The target was the secretion system C-terminal sorting domain-containing protein from a Poribacteria bacterium.

Target sequence: MSSETVYNYPNPFRSSQGTTFRYVANEEVEEITVQIFNLNGEPIGILRRNGDGDIKWPNPDLNFGLYVYQMEVQLGTGQTRTFQRLLQVE

Starting nanobody, numbered sequentially along the chain: QVQLQESGGGLVQAGGSLRLSCAASGSLSGLLASGWYRQAPGKEREFVAAIARSGKTYYADSVKGRFTISRDNAKNTVYLQMNSLKPEDTAVYYCAVFIMPRRLISYWGQGTQVTVSS

Backbone model:
Amino acid sequence: MSSETVYNYPNPFRSSQGTTFRYVANEEVEEITVQIFNLNGEPIGILRRNGDGDIKWPNPDLNFGLYVYQMEVQLGTGQTRTFQRLLQVE
Amino acid sequence: QVQLQESGGGLVQAGGSLRLSCAASGSLSGLLASGWYRQAPGKEREFVAAIARSGKTYYADSVKGRFTISRDNAKNTVYLQMNSLKPEDTAVYYCAVFIMPRRLISYWGQGTQVTVSS
Repeated sequence: MSSETVYNYPNPFRSSQGTTFRYVANEEVEEITVQIFNLNGEPIGILRRNGDGDIKWPNPDLNFGLYVYQMEVQLGTGQTRTFQRLLQVE
Repeated sequence: QVQLQESGGGLVQAGGSLRLSCAASGSLSGLLASGWYRQAPGKEREFVAAIARSGKTYYADSVKGRFTISRDNAKNTVYLQMNSLKPEDTAVYYCAVFIMPRRLISYWGQGTQVTVSS
């Protein structure tokens, strides 16, 4: 059985609501980085957090549509995990 | 390289239905999502629907409940079932594929005309 390890909520979201990025795992997390791209591959934002926890993105100034985010999770072991997901601004 | 071939466009009366298809050829390694965009004359291209690698679907508010995106992985084909069509749905519909091996690359089809008469 699989479960969502990486997601954002709400998704879709309105820019005025913002969204929250979450990594779900039973392992020690040293740092989480979320980089956001438009569909042309241009970076439009980056968010970082030390340790496990949610990363909030309040009121991003984005047009309606789809974007991609890449979450990089640096574990206490030194290992890095990378995930890519879609987010929708409505 | 990825090549996309749309089909299924045409003329239909309001309230009618069409099914668009987008067949992909080439390597889909690193696929994030496939989707549909549309562009009406004098307007910017706008998002319609997308389906992520995971199967999660996304829709523009203007089409929710009327359009359904689906995928046949065996045929590398994405479909857009368009029901309850309205004249404002008239546009050129473009298939798109988004791939991120080391950077995001987008591929687009040449477009298929959908015309909804009142």

Every structure and outcome here came from comparing computed models, and none was measured.

The first mutant, L104D + S106F in the nanobody's CDR3, was predicted to be very harmful. L104 had rested against target L39, G41 and V68, while S106 only grazed L39. With both swapped, the complex could not be modelled reliably. A charge on that nonpolar patch was a likely cause, though the phenylalanine may have contributed.

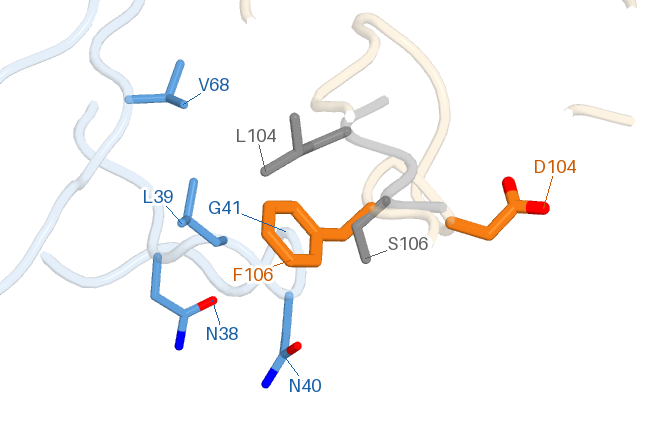
L104D + S106F laid onto the earlier pose near target L39, G41 and V68, with old side chains gray, new ones orange and target residues blue. Only one of the repeated predictions is pictured each time, with dashes for its possible hydrogen bonds; some don't hold up in repeat predictions, and the text doesn't count them.

L104E alone was also predicted to be severely harmful, and it too gave no dependable pose. This isolated position 104. Target L39, G41 and V68 offered no side chain to pair with a carboxylate, so glutamate probably lost the leucine's hydrophobic contact and gained nothing in return.

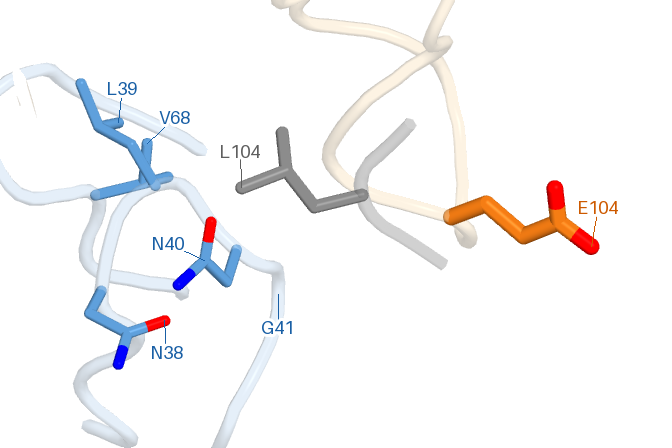
L104E beside target L39, G41 and V68.

The prediction for M100L + L104Q was again strongly harmful. Binder M100 had lain against target F37 and Q84, and no trustworthy placement remained after the swaps. Glutamine is uncharged, which hinted that polarity alone was unwelcome at 104, but the shorter leucine at 100 could have shared the blame.

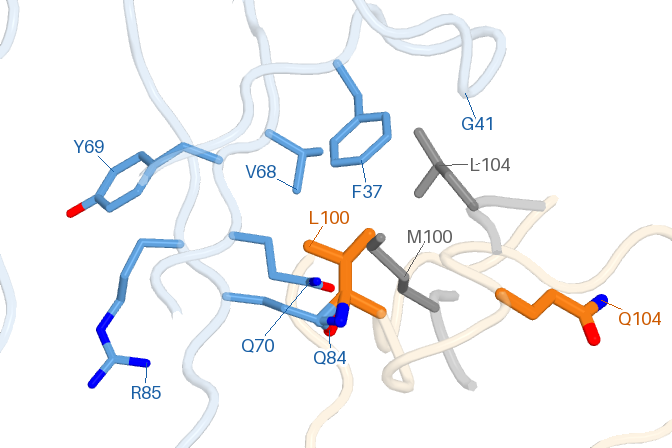
M100L + L104Q among target F37, G41, V68, Q70 and Q84.

Y58F + F98L was predicted to be helpful and became the current lead. In CDR2, F58 kept the tyrosine's contacts with target L66, L86 and Q88, so the hydroxyl appeared dispensable. In CDR3, L98 met target L39 as the phenylalanine had, and binder S106 gained a hydrogen bond to the L39 backbone. A smaller residue at 98 may have let the loop settle closer, although neither swap was tested alone.

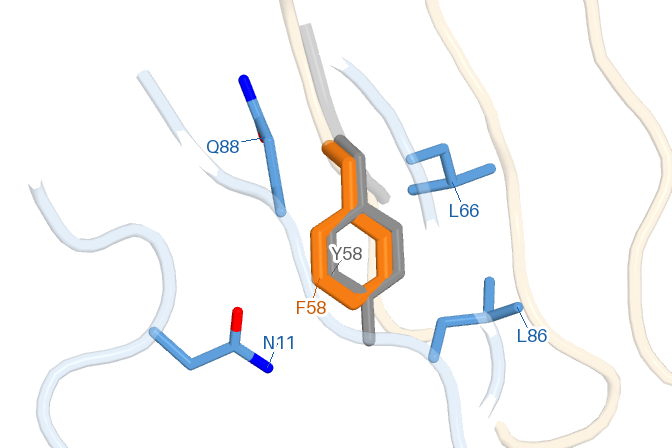
Y58F with target N11, L66, L86 and Q88.

A52S + L98Y came out as harmful in the prediction. S52, in CDR2, only brushed target L86, like the alanine before it. Y98 still touched target L39 and binder L32 picked up target L86, but the hydrogen bond from binder S106 disappeared. That bond had also been absent with F98, suggesting that a ring here kept the loop from the target backbone.

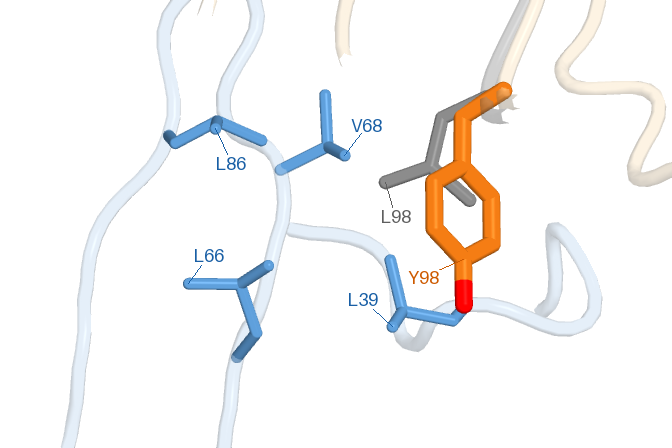
L98Y with target L39, L66, V68 and L86.

L98P + S106D was predicted to be highly harmful, leaving no credible model of the complex. Both swaps replaced residues that engaged target L39, one through its hydrocarbon side chain and one through a hydrogen bond. Proline could have distorted the base of CDR3, and aspartate would have put a charge beside the target leucine.

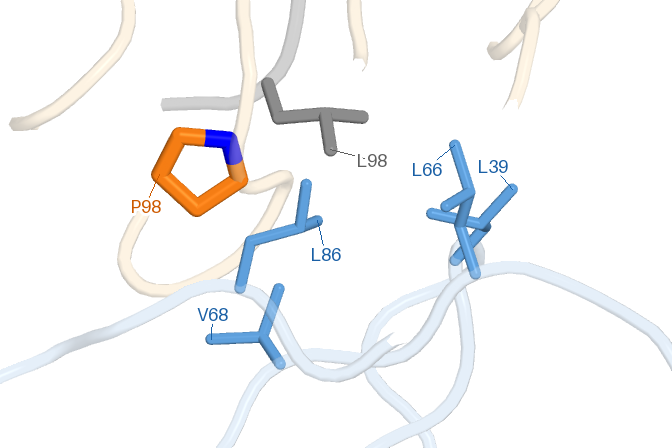
L98P with target L39, L66, V68 and L86.

For L32M + L98Y, the predicted effect was markedly harmful. In CDR1, M32 kept the leucine's contacts with target V68 and Q84 and reached R85 as well. Y98 stayed on target L39, and again binder S106 lost its hydrogen bond. The repeat cast suspicion on the tyrosine, but the contacts did not explain why this pair fared so much worse.

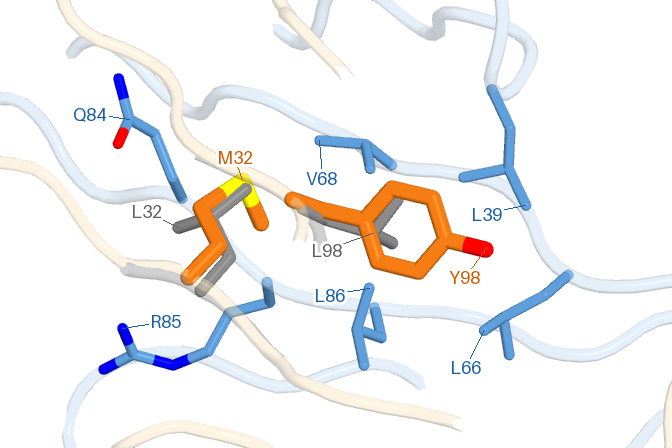
L32M + L98Y near target L39, V68, Q84 and R85.

M100W was predicted to be helpful on its own and was carried into the current lead. The methionine had by then been touching target F37, Q70 and Q84, and tryptophan held these while extending to V68. Its broad, rigid ring probably covered this stretch of the target's strands more fully than a thin, flexible chain could.

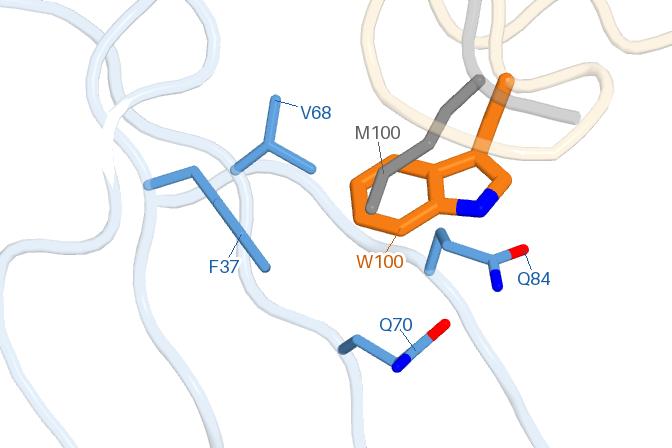
M100W against target F37, V68, Q70 and Q84.

The CDR1 pair L32I + A33G was predicted to be helpful, and both swaps joined the current lead. I32 added target R85 and L86 to the existing contacts with V68 and Q84, whereas G33 largely gave up the alanine's contact with L86. Elsewhere, binder Y37 formed a hydrogen bond to the backbone of target L66. Binder A50 met L66 as F58 left it, and A52 met target L86. Removing a methyl group may have let the whole face sit closer, though the credit could not be divided between the swaps.

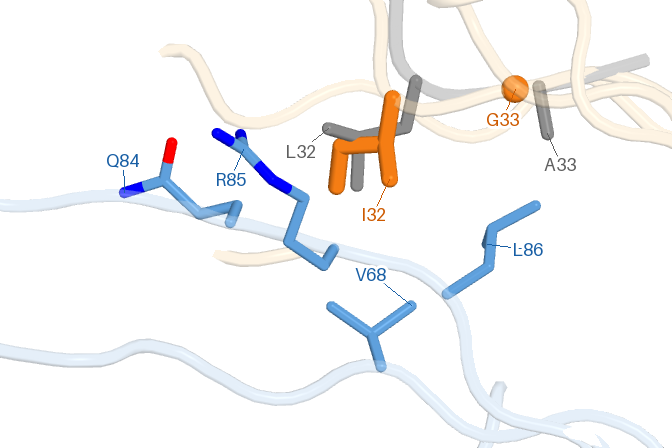
L32I + A33G with target V68, Q84, R85 and L86.

G33S was predicted to be harmful. Serine restored a direct contact with target L86, but binder I32 lost target R85, binder F47 lost target G65, and the hydrogen bond from binder Y37 broke. Even a small side chain at 33 seemed to prop the surfaces apart, which fitted the earlier gain when alanine was removed.

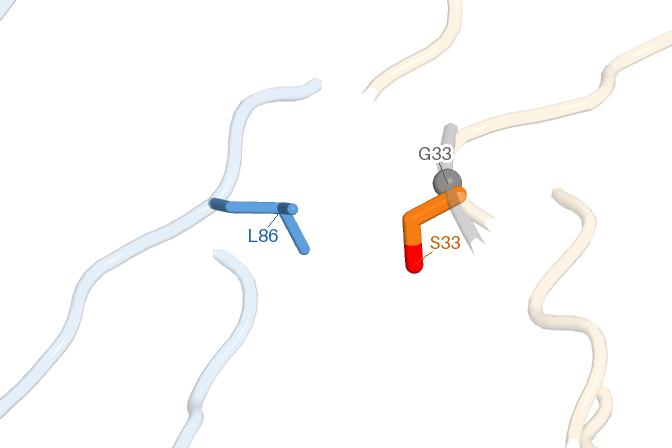
G33S next to target L86.

G33S + A50V likewise had a harmful predicted effect. S33 again touched target L86, V50 took over the alanine's contact with target L66, and binder F58 returned to L66. However, binder I32 lost target R85, A52 lost L86, and the Y37 hydrogen bond was gone. Since serine alone had done similar damage, valine could be said only to have offered no rescue.

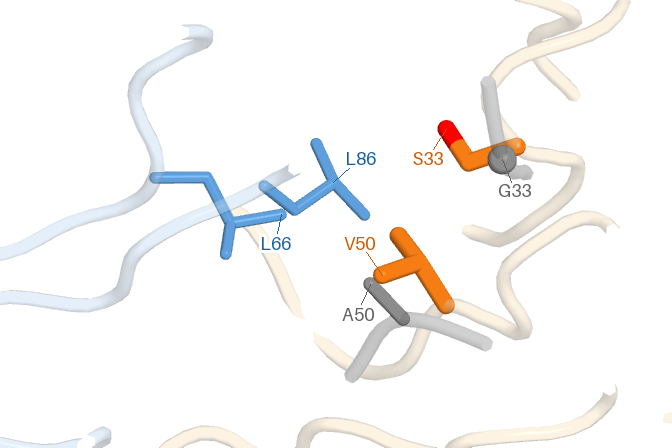
G33S + A50V with target L66 and L86.

In CDR2, K56Y + F58S was predicted to be very harmful. K56 had leaned on target N11 and hydrogen-bonded to its backbone, while F58 spanned target N11, L86 and Q88. In the mutant, the Y56 backbone and S58 bonded to Q88, S58 touched target P12, and binder D61 formed a salt bridge with target R14. Binder Y59, however, lost its backbone bond to Q88. The loop had apparently shifted, and the new polar contacts did not make up for the old arrangement with its ring over L86.

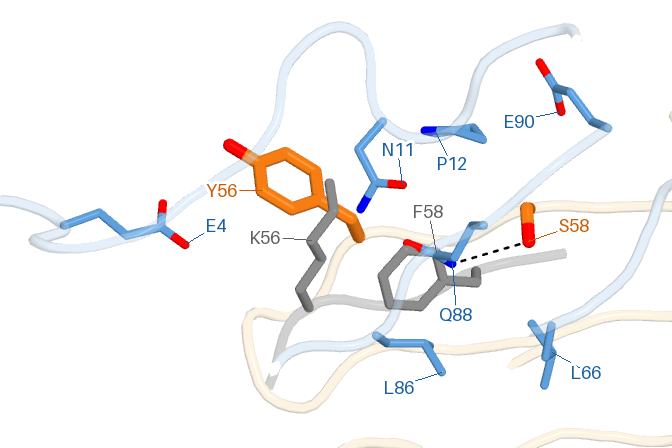
K56Y + F58S among target N11, P12, L86 and Q88.

S54G + L98M was predicted to be harmless but brought no gain, so the current lead stood. Binder position 54 made no consistent contact with either residue in place. M98 met target L39 as leucine had, suggesting that another nonpolar chain without a ring could serve. Binder A52 lost target L86 at no evident cost.

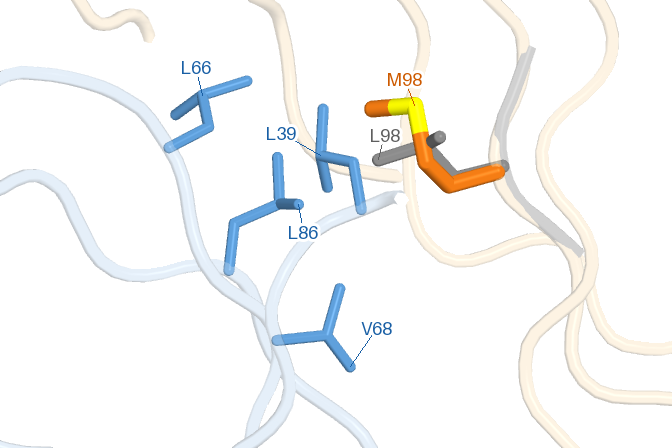
L98M with target L39, L66, V68 and L86.

The prediction for G33R + L104Y was severely harmful, and the nanobody could not be placed with any certainty. Arginine brought a long, charged chain near target L86, where even serine had been unfavorable. Tyrosine replaced the compact leucine on target L39, G41 and V68 with a larger, hydroxyl-bearing ring. Either might have been enough.

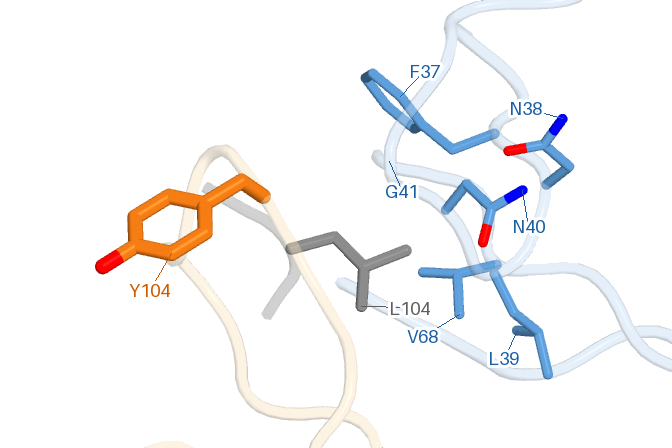
L104Y laid onto the earlier pose beside target F37, L39, G41 and V68.

K56E + L98I was predicted to be harmless, no better than the current lead, and was not kept. I98 maintained the contact with target L39. E56 lost the lysine's hydrogen bond and scarcely reached target N11, while binder F58 also left N11 and A52 left target L86. The N11 contacts therefore looked optional, which pointed more toward F58S than the loss of lysine in the K56Y + F58S result.

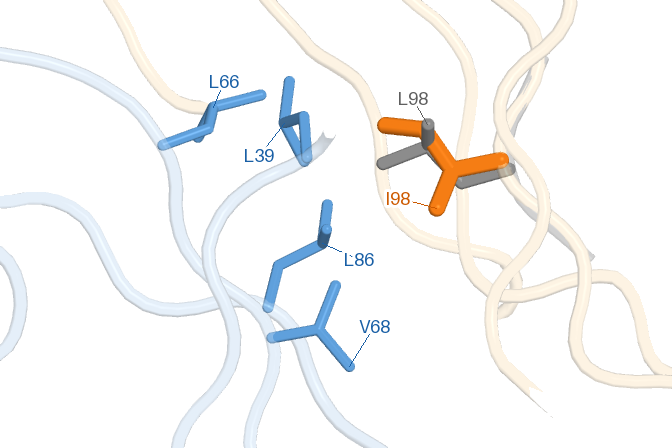
L98I with target L39, L66, V68 and L86.

L98V alone was also harmless in the prediction and left the current lead unchanged. Valine still reached target L39, binder L104 gained target F37, and binder A52 slipped off target L86. Position 98 thus seemed to accept aliphatic side chains of differing length and branching.

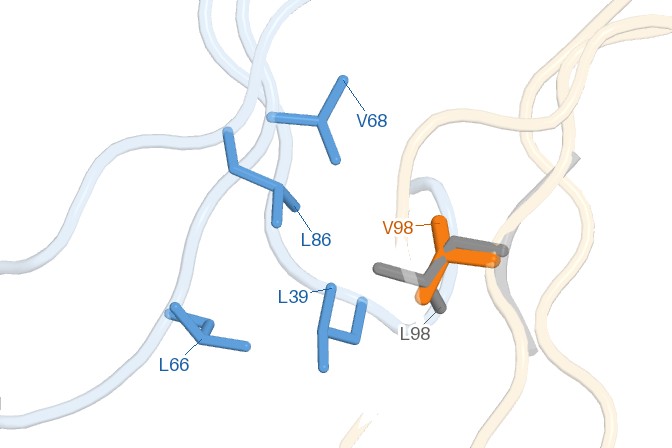
L98V with target L39, L66, V68 and L86.

L98V + L104Q was predicted to be very harmful. V98 stayed on target L39, but Q104 made no lasting contact where leucine had covered target L39, G41 and V68. Binder I105 moved onto L39 and G41, and S106 lay against L39, while binder W108 lost L39 and A52 lost target L86. Because L98V alone had been harmless, glutamine was the likely cause. A neutral polar group apparently could not stand in for leucine, even with its neighbors rearranging.

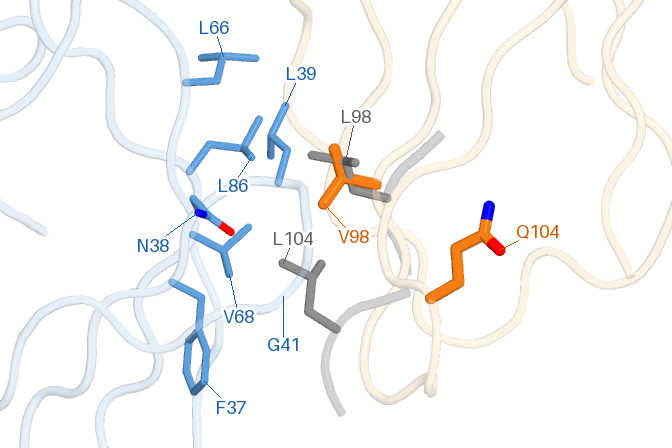
L98V + L104Q with target L39, G41 and V68.

I32V + F58W was predicted to be strongly harmful. V32 retained the isoleucine's contacts with target V68, Q84, R85 and L86. W58 kept those of the phenylalanine, reached target P12 and hydrogen-bonded to the backbone of target N11. Yet binder Y59 lost its bond to target Q88, and binder K64 lost its salt bridge with target E90. The larger ring may have displaced the segment following it, although a cost from valine could not be excluded.

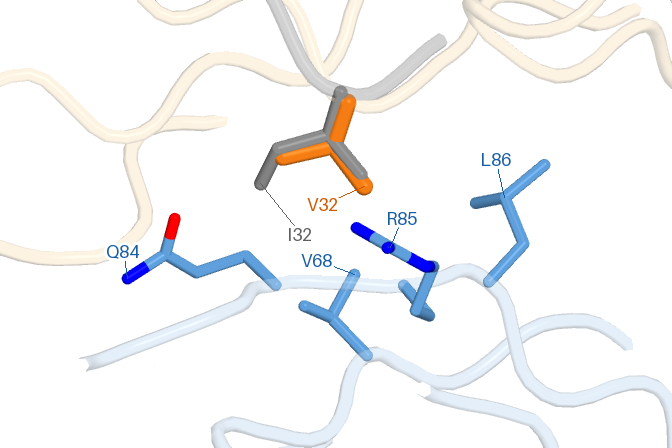
I32V with target V68, Q84, R85 and L86.

The best design overall carried L32I + A33G + Y58F + F98L + M100W and was predicted to be far better than the start, with a confidently modelled interface.

Final nanobody: QVQLQESGGGLVQAGGSLRLSCAASGSLSGLIGSGWYRQAPGKEREFVAAIARSGKTFYADSVKGRFTISRDNAKNTVYLQMNSLKPEDTAVYYCAVLIWPRRLISYWGQGTQVTVSS

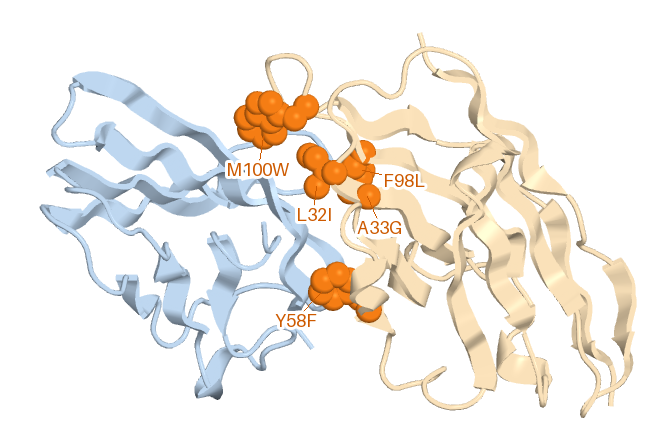
The whole final complex, with the target pale blue, the binder pale orange and side chains that differ from the start shown as orange spheres.

Taken together, the predictions favored close, nonpolar coverage of target F37, L39, L66, V68 and L86. The clearest requirement was leucine at binder position 104, over target L39, G41 and V68, since every mutant with a charged, polar or aromatic replacement fared much worse. Tryptophan was preferred at 100, where it spanned target F37, V68, Q70 and Q84 and, in the final model, hydrogen-bonded to Q70. Leucine, methionine, isoleucine and valine all served at 98, whereas mutants with tyrosine or proline there did poorly. Near target L86, the favored binder combination was isoleucine at 32, glycine at 33 and phenylalanine at 58. Serine at 33 was unfavorable, as were the pairs that put serine or tryptophan at 58, while positions 54 and 56 appeared more tolerant.

The predictions also favored keeping the hydrogen bonds from binder Y37 to the target L66 backbone, from binder S106 to the target L39 backbone and from the binder Y59 backbone to target Q88, along with the salt bridge between binder K64 and target E90. Binder D61 remained close to the like-charged E90, but no swap tested it. The pattern to avoid was a new local contact gained at the expense of those polar anchors, which repeatedly accompanied a worse prediction.